Interviewer: The target is a bacterial EthD domain-containing protein: MIKLIMCLHRRADITREAFQDYWQNSHGPFFMKNAAVMRTQKYVQSHTLSSPLNESMRQSRSMAEEFDGVAEVWFESENDLMEAMGSTEMAELGPKLIEDENNFIDHSRSCAFLVEEIEF

The starting binder is a nanobody, numbered sequentially rather than by an antibody scheme: QVQLVESGGRLVQTGGSLRLSCAASGDLSSIDLLGWFRQAPGKEREFVAAISVRSGRTYYADSVAGRFTISRDNAKNTVALQMNSLKPEDTAIYYCAAFDLRGPLVATIYWGQGTQVTVSS

Predicted starting complex, target first:
């Protein structure tokens, strides 16, 4: 089992609330409707809270600005993900997925990476 | 903008070996991965192996791991697939693929025309 992490910043012209609303109510359903094409095993959105604790944690360690949210997507393996990416269905889906992300995500301030989970 | 030409597919016996080659040309500046897929009659195209253009890291389907080796010649923009211990289930059209990865789940994929590999029992 591997996981894709997407750490997201919103577009400069929208509020965090607008970002999170679109993400939950528009992008999320679109993503889940196509979960089989992407071979998604699990999808989780972590919505950043408006909390004074975020600023305190940032300042105490001179950390970078928090993201507006984090998406987590599980796949069975890297091979499974490669097969999904090579599929005809993904060739049609991919441009639409990126177009929808452009409605609320600033990709230039966001990042994505694959991880292996280690539980303690 | 990317052209891929496979060669080397032929008939071989079970347990035999075969080397496929793929010449890549055109604008390769945005290509992140080069690899091989295969399609057996009546089946979907499936992943076989890939190599990262930047890092040289290799990836293999479980069904071929330990038997197949992917390699790349940077000077000639070629990618090769060495196939050892061939089985009848390896019979397929083998396609070279180049991935222009624009996001974590989004690729433009360039395909070659395919080369037939037949493994006789």

How does it sit?

Designer: Every structure and outcome here is computed, not measured. The binder's CDR3 reaches into a hydrophobic part of the target, with Pro104 against Leu4, Met6 and Ala112, Leu105 against Leu4, Phe31 and Phe75, and Val106 against Gly94 and Ile98. Binder residues including Leu33, Phe47, Tyr59 and Phe99 line the target's helical stretch from Glu78 to Gly86.

Interviewer: What does the first step, Ile109 to Leu in CDR3, do?

Designer: It underperforms the start in silico. Ile109 rests against the target's Gly86, whereas the leucine variant has no reliable placement. Moving the side-chain branch outward may fit poorly so near the helix backbone.

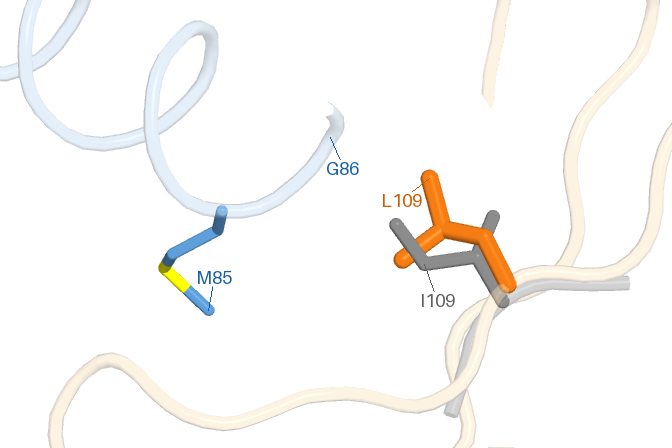
Ile109 to Leu near the target's Met85 and Gly86, with the old side chain gray, the new one orange and target residues blue. Here and below, any dashes link polar atoms that lie close in one sampled model; the text goes by what most predictions agree on, which may be fewer bonds.

Interviewer: And Ala107 to Ser, in the same loop?

Designer: That is predicted to diminish binding. Ala107 only grazes the target's Met85, yet with serine the binding mode becomes uncertain. So light a contact explains little, though a hydroxyl may be unwelcome in nonpolar surroundings.

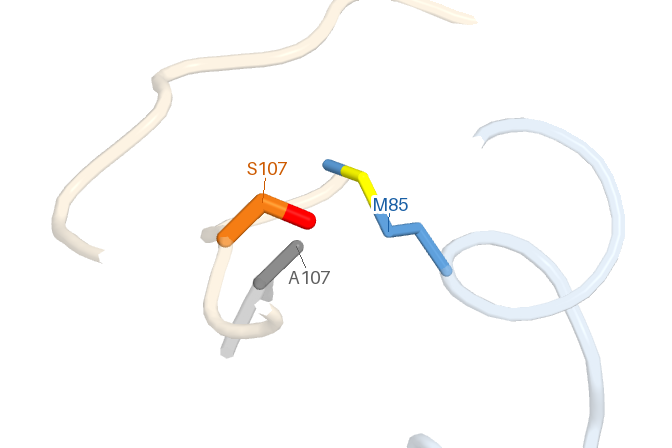
Ala107 to Ser, with the target's Met85.

Interviewer: What about Ile109 to Val?

Designer: Valine outperforms the start in silico and is carried forward. It merely brushes the target's Met85 and Gly86, while the binder's Phe99 gains contact with Gly86. Considering the leucine result too, I infer that a small side chain, branched near the backbone, lets its neighbors settle against the helix.

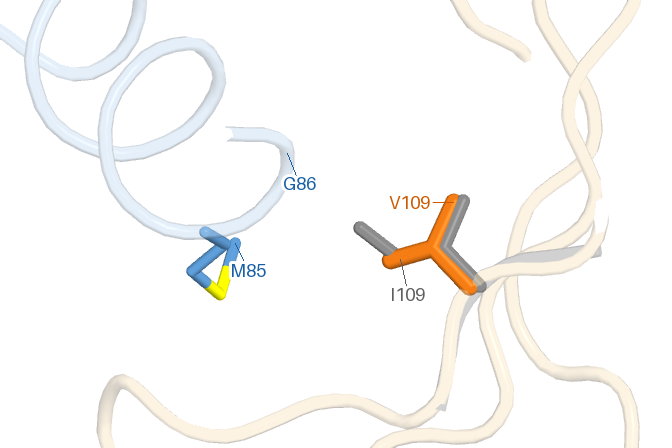
Ile109 to Val, with the target's Met85 and Gly86.

Interviewer: How do Arg57 to Lys and Tyr59 to Glu fare together in CDR2?

Designer: The pair is predicted to boost binding, giving a new best design so far. Arg57's salt bridge to the target's Glu78 disappears, and Lys57 finds no lasting partner. Tyr59 lay against Glu78, where Glu59 now puts a like charge. The binder's Tyr60 loses its backbone hydrogen bond to Asn79, and its Phe37 shifts from Gly86 to Glu83. These contacts don't explain the gain, and neither mutation can be credited alone.

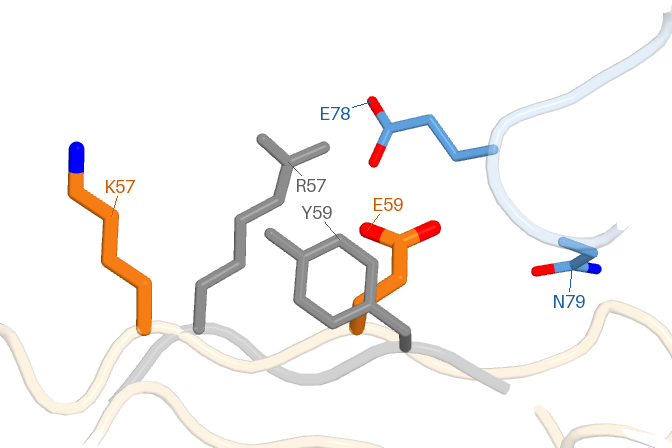
Arg57 to Lys and Tyr59 to Glu, with the target's Glu78 and Asn79.

Interviewer: What happens with Leu33 to Ser in CDR1?

Designer: It underperforms the best design so far by a wide margin in silico. Leu33 leans on the target's Met82, and with serine the nanobody has no dependable position. A short polar group probably cannot replace that hydrophobic cover.

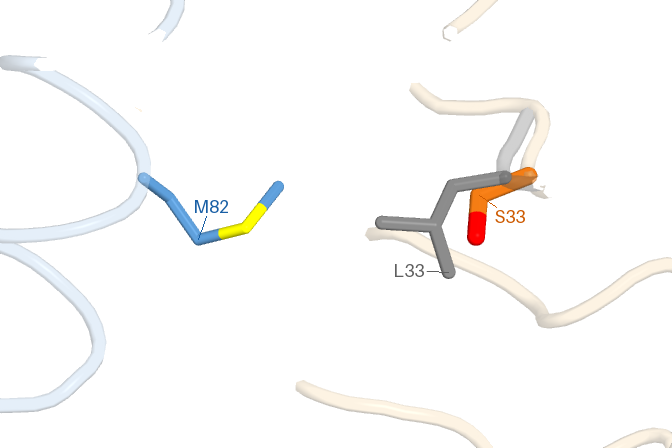
Leu33 to Ser, laid onto the earlier design's pose, with the target's Met82.

Interviewer: And Leu101 to Ile in CDR3?

Designer: This mutation is predicted to boost binding, so it stays. By now Leu101 only skims the target's Met85, and isoleucine does likewise. The difference appears farther along, where the binder's Leu105 gains the target's Leu97. The altered branching may subtly reposition the loop.

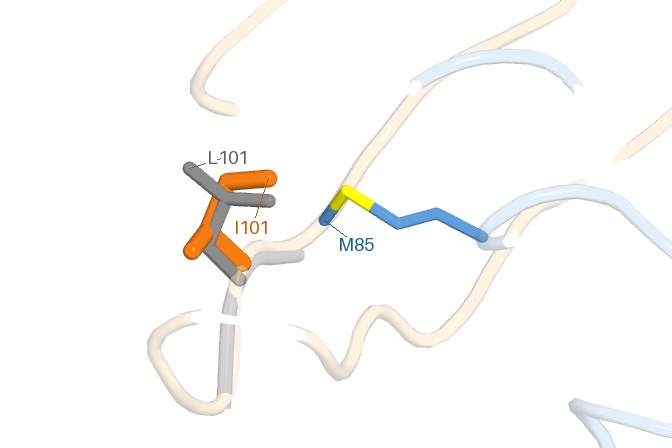
Leu101 to Ile, with the target's Met85.

Interviewer: What does Pro104 to Gln do?

Designer: Predicted binding is sharply diminished. Proline nestles against Leu4, Met6 and Ala112 on the target's strands, but the glutamine variant cannot be placed with confidence. It likely pays both for loosening the loop and for bringing a polar amide to a greasy surface.

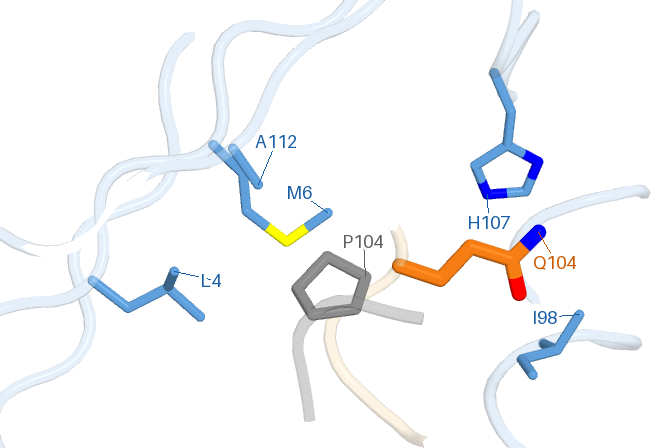
Pro104 to Gln, with the target's Leu4, Met6, Ile98, His107 and Ala112.

Interviewer: Suppose Phe99 to Leu is combined with Ile101 to Leu?

Designer: Together they underperform in silico. Phe99 spans the target's Met82, Met85 and Gly86, while Leu99 just reaches Met82. Position 101 stays in faint contact with Met85. The binder's Phe37 also loses Glu83, and its Leu105 loses Leu97. Removing the broad ring plausibly hurts, but the second mutation undoes an earlier gain, so the blame can't be assigned to position 99 alone.

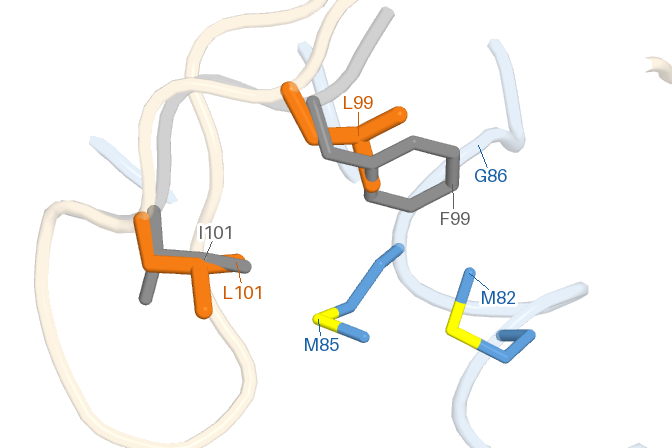
Phe99 to Leu and Ile101 to Leu, with the target's Met82, Met85 and Gly86.

Interviewer: How about Leu105 to Arg?

Designer: Arginine is predicted to diminish binding greatly. Leu105 sits among the target's Leu4, Phe31, Phe75 and Leu97, and no convincing complex emerges after the swap. Burying a long, charged side chain in that pocket is presumably costly.

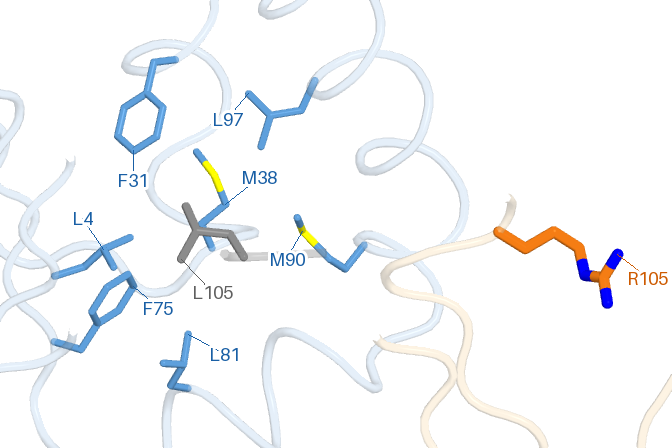
Leu105 to Arg, laid onto the earlier design's pose, with the target's Leu4, Phe31, Met38, Phe75, Leu81, Met90 and Leu97.

Interviewer: And Glu59 to Leu in CDR2?

Designer: In silico it outperforms the best design so far and takes its place. Glutamate sat near the target's equally negative Glu78. Leucine lies against both Glu78 and Met82, and the binder's Ile101 now presses on Met85. Relief of repulsion and added nonpolar contact probably both help.

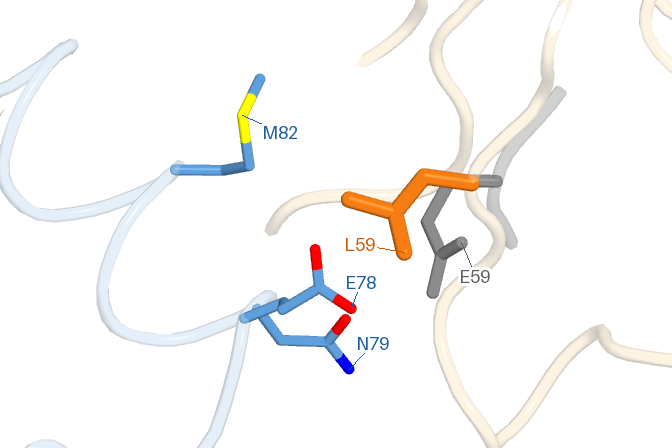
Glu59 to Leu, with the target's Glu78, Asn79 and Met82.

Interviewer: What comes of Leu105 to Ile?

Designer: It performs about the same in silico, so leucine stays. Isoleucine keeps the target's Phe75 and Leu97 but trades Leu4 and Phe31 for Met38 and Leu81, while the binder's Ala107 gains Met85. The pocket seems to accept either shape of this hydrophobic side chain.

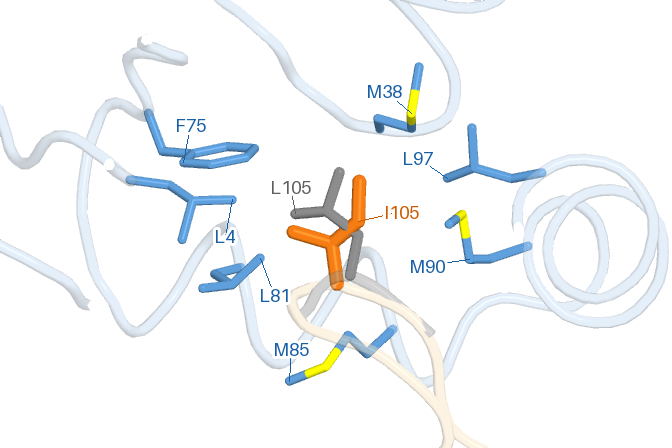
Leu105 to Ile, with the target's Leu4, Met38, Phe75, Leu81, Met85, Met90 and Leu97.

Interviewer: And Phe99 to Tyr?

Designer: Predicted binding is essentially unchanged, and phenylalanine remains. Tyrosine keeps the contacts with the target's Met82 and Met85 and adds a hydrogen bond to Met82's backbone. On the binder, Ala107 gains Met85, Val109 gains Gly86 and Glu46 is no longer close to the like-charged Glu83, but Leu59 loses Met82. That loss and the cost of stripping water from the hydroxyl may cancel the gains.

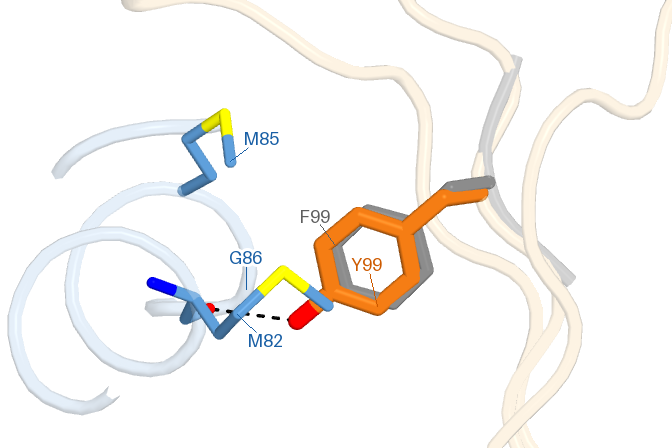
Phe99 to Tyr, with the target's Met82, Met85 and Gly86.

Interviewer: What about Pro104 to Met?

Designer: Methionine underperforms in silico. It retains the target's Met6 and Ala112 but loses Leu4. Since it fares less badly than glutamine did, nonpolar character seems to matter, with proline's compact, rigid ring adding something more.

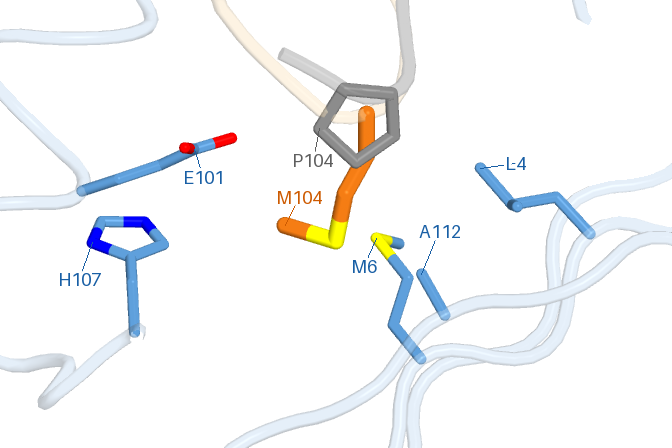
Pro104 to Met, with the target's Leu4, Met6, Glu101, His107 and Ala112.

Interviewer: How does Leu105 to Pro fare?

Designer: It is predicted to diminish binding severely. Proline gives up leucine's pocket partners for the target's Met38 and Met90, and the binder's Pro104 leaves Leu4, Met6 and Ala112 for Leu81. New contacts from the binder's Arg102 to Ile98 and Val106 to Met90 don't compensate. Consecutive prolines apparently reshape the loop, pulling it off the strands.

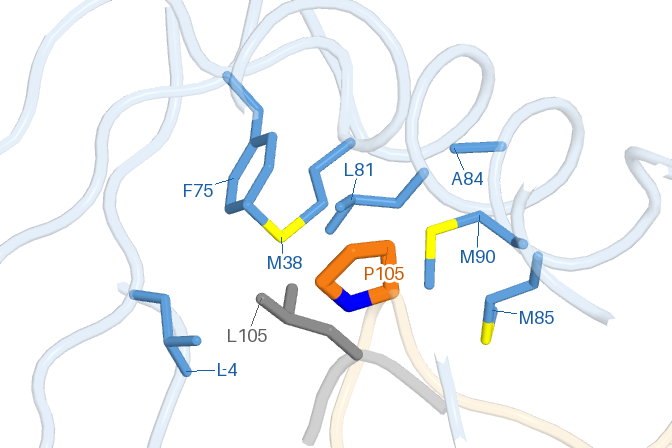
Leu105 to Pro, with the target's Leu4, Met38, Phe75, Leu81, Ala84, Met85 and Met90.

Interviewer: And Leu33 to Tyr?

Designer: That underperforms in silico. Tyrosine doesn't maintain leucine's contact with the target's Met82 or find another, although the binder's Ala107 gains Met85. With serine seemingly too small and polar, and tyrosine perhaps too bulky, this site appears to suit a medium aliphatic side chain.

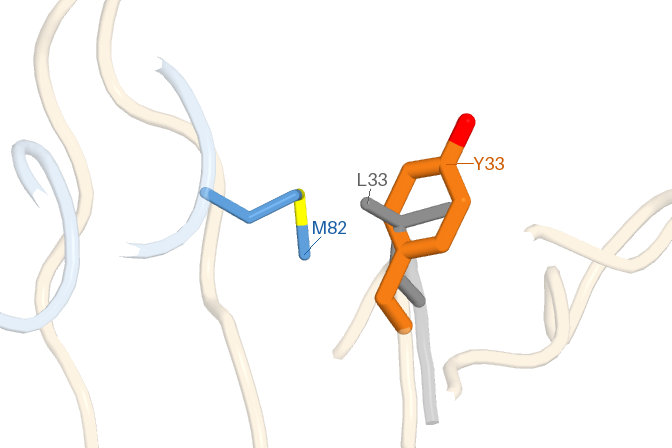
Leu33 to Tyr, with the target's Met82.

Interviewer: Which design is best overall?

Designer: The one carrying Arg57 to Lys, Tyr59 to Leu, Leu101 to Ile and Ile109 to Val. It far outperforms the start in silico, with a confidently modelled interface: QVQLVESGGRLVQTGGSLRLSCAASGDLSSIDLLGWFRQAPGKEREFVAAISVRSGKTLYADSVAGRFTISRDNAKNTVALQMNSLKPEDTAIYYCAAFDIRGPLVATVYWGQGTQVTVSS

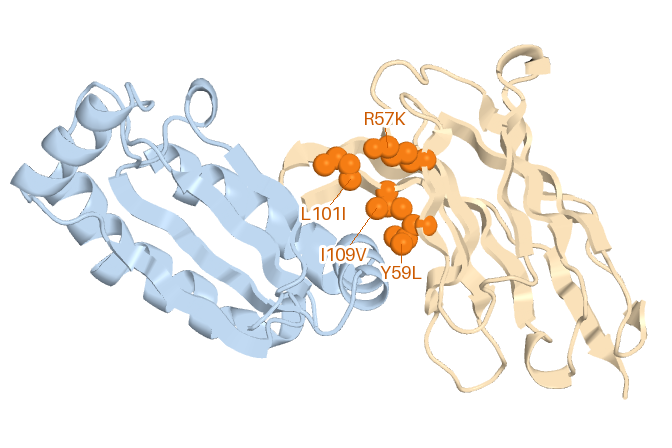
The final complex, with the target pale blue, the binder pale orange and side chains that differ from the start as orange spheres.

Interviewer: What does this target want from a binder?

Designer: The predictions favor hydrophobic coverage of two areas. In the pocket, the binder needs proline at 104 against the target's Leu4, Met6 and Ala112, and leucine or isoleucine at 105 reaching Phe75 and Leu97. Along the helix bearing the target's Met82 and Met85, they favor leucine at binder positions 33 and 59, phenylalanine or tyrosine at 99, isoleucine at 101 and the smaller valine at 109. The binder's Phe37, Phe47, Val106 and Trp111 also contribute contacts, though no step varies them.

The predictions argue against glutamine or methionine at 104, arginine or proline at 105, serine or tyrosine at 33, serine at 107 and leucine at 109. Facing the target's Glu78, they prefer leucine to an acidic side chain, and the starting salt bridge there appears dispensable.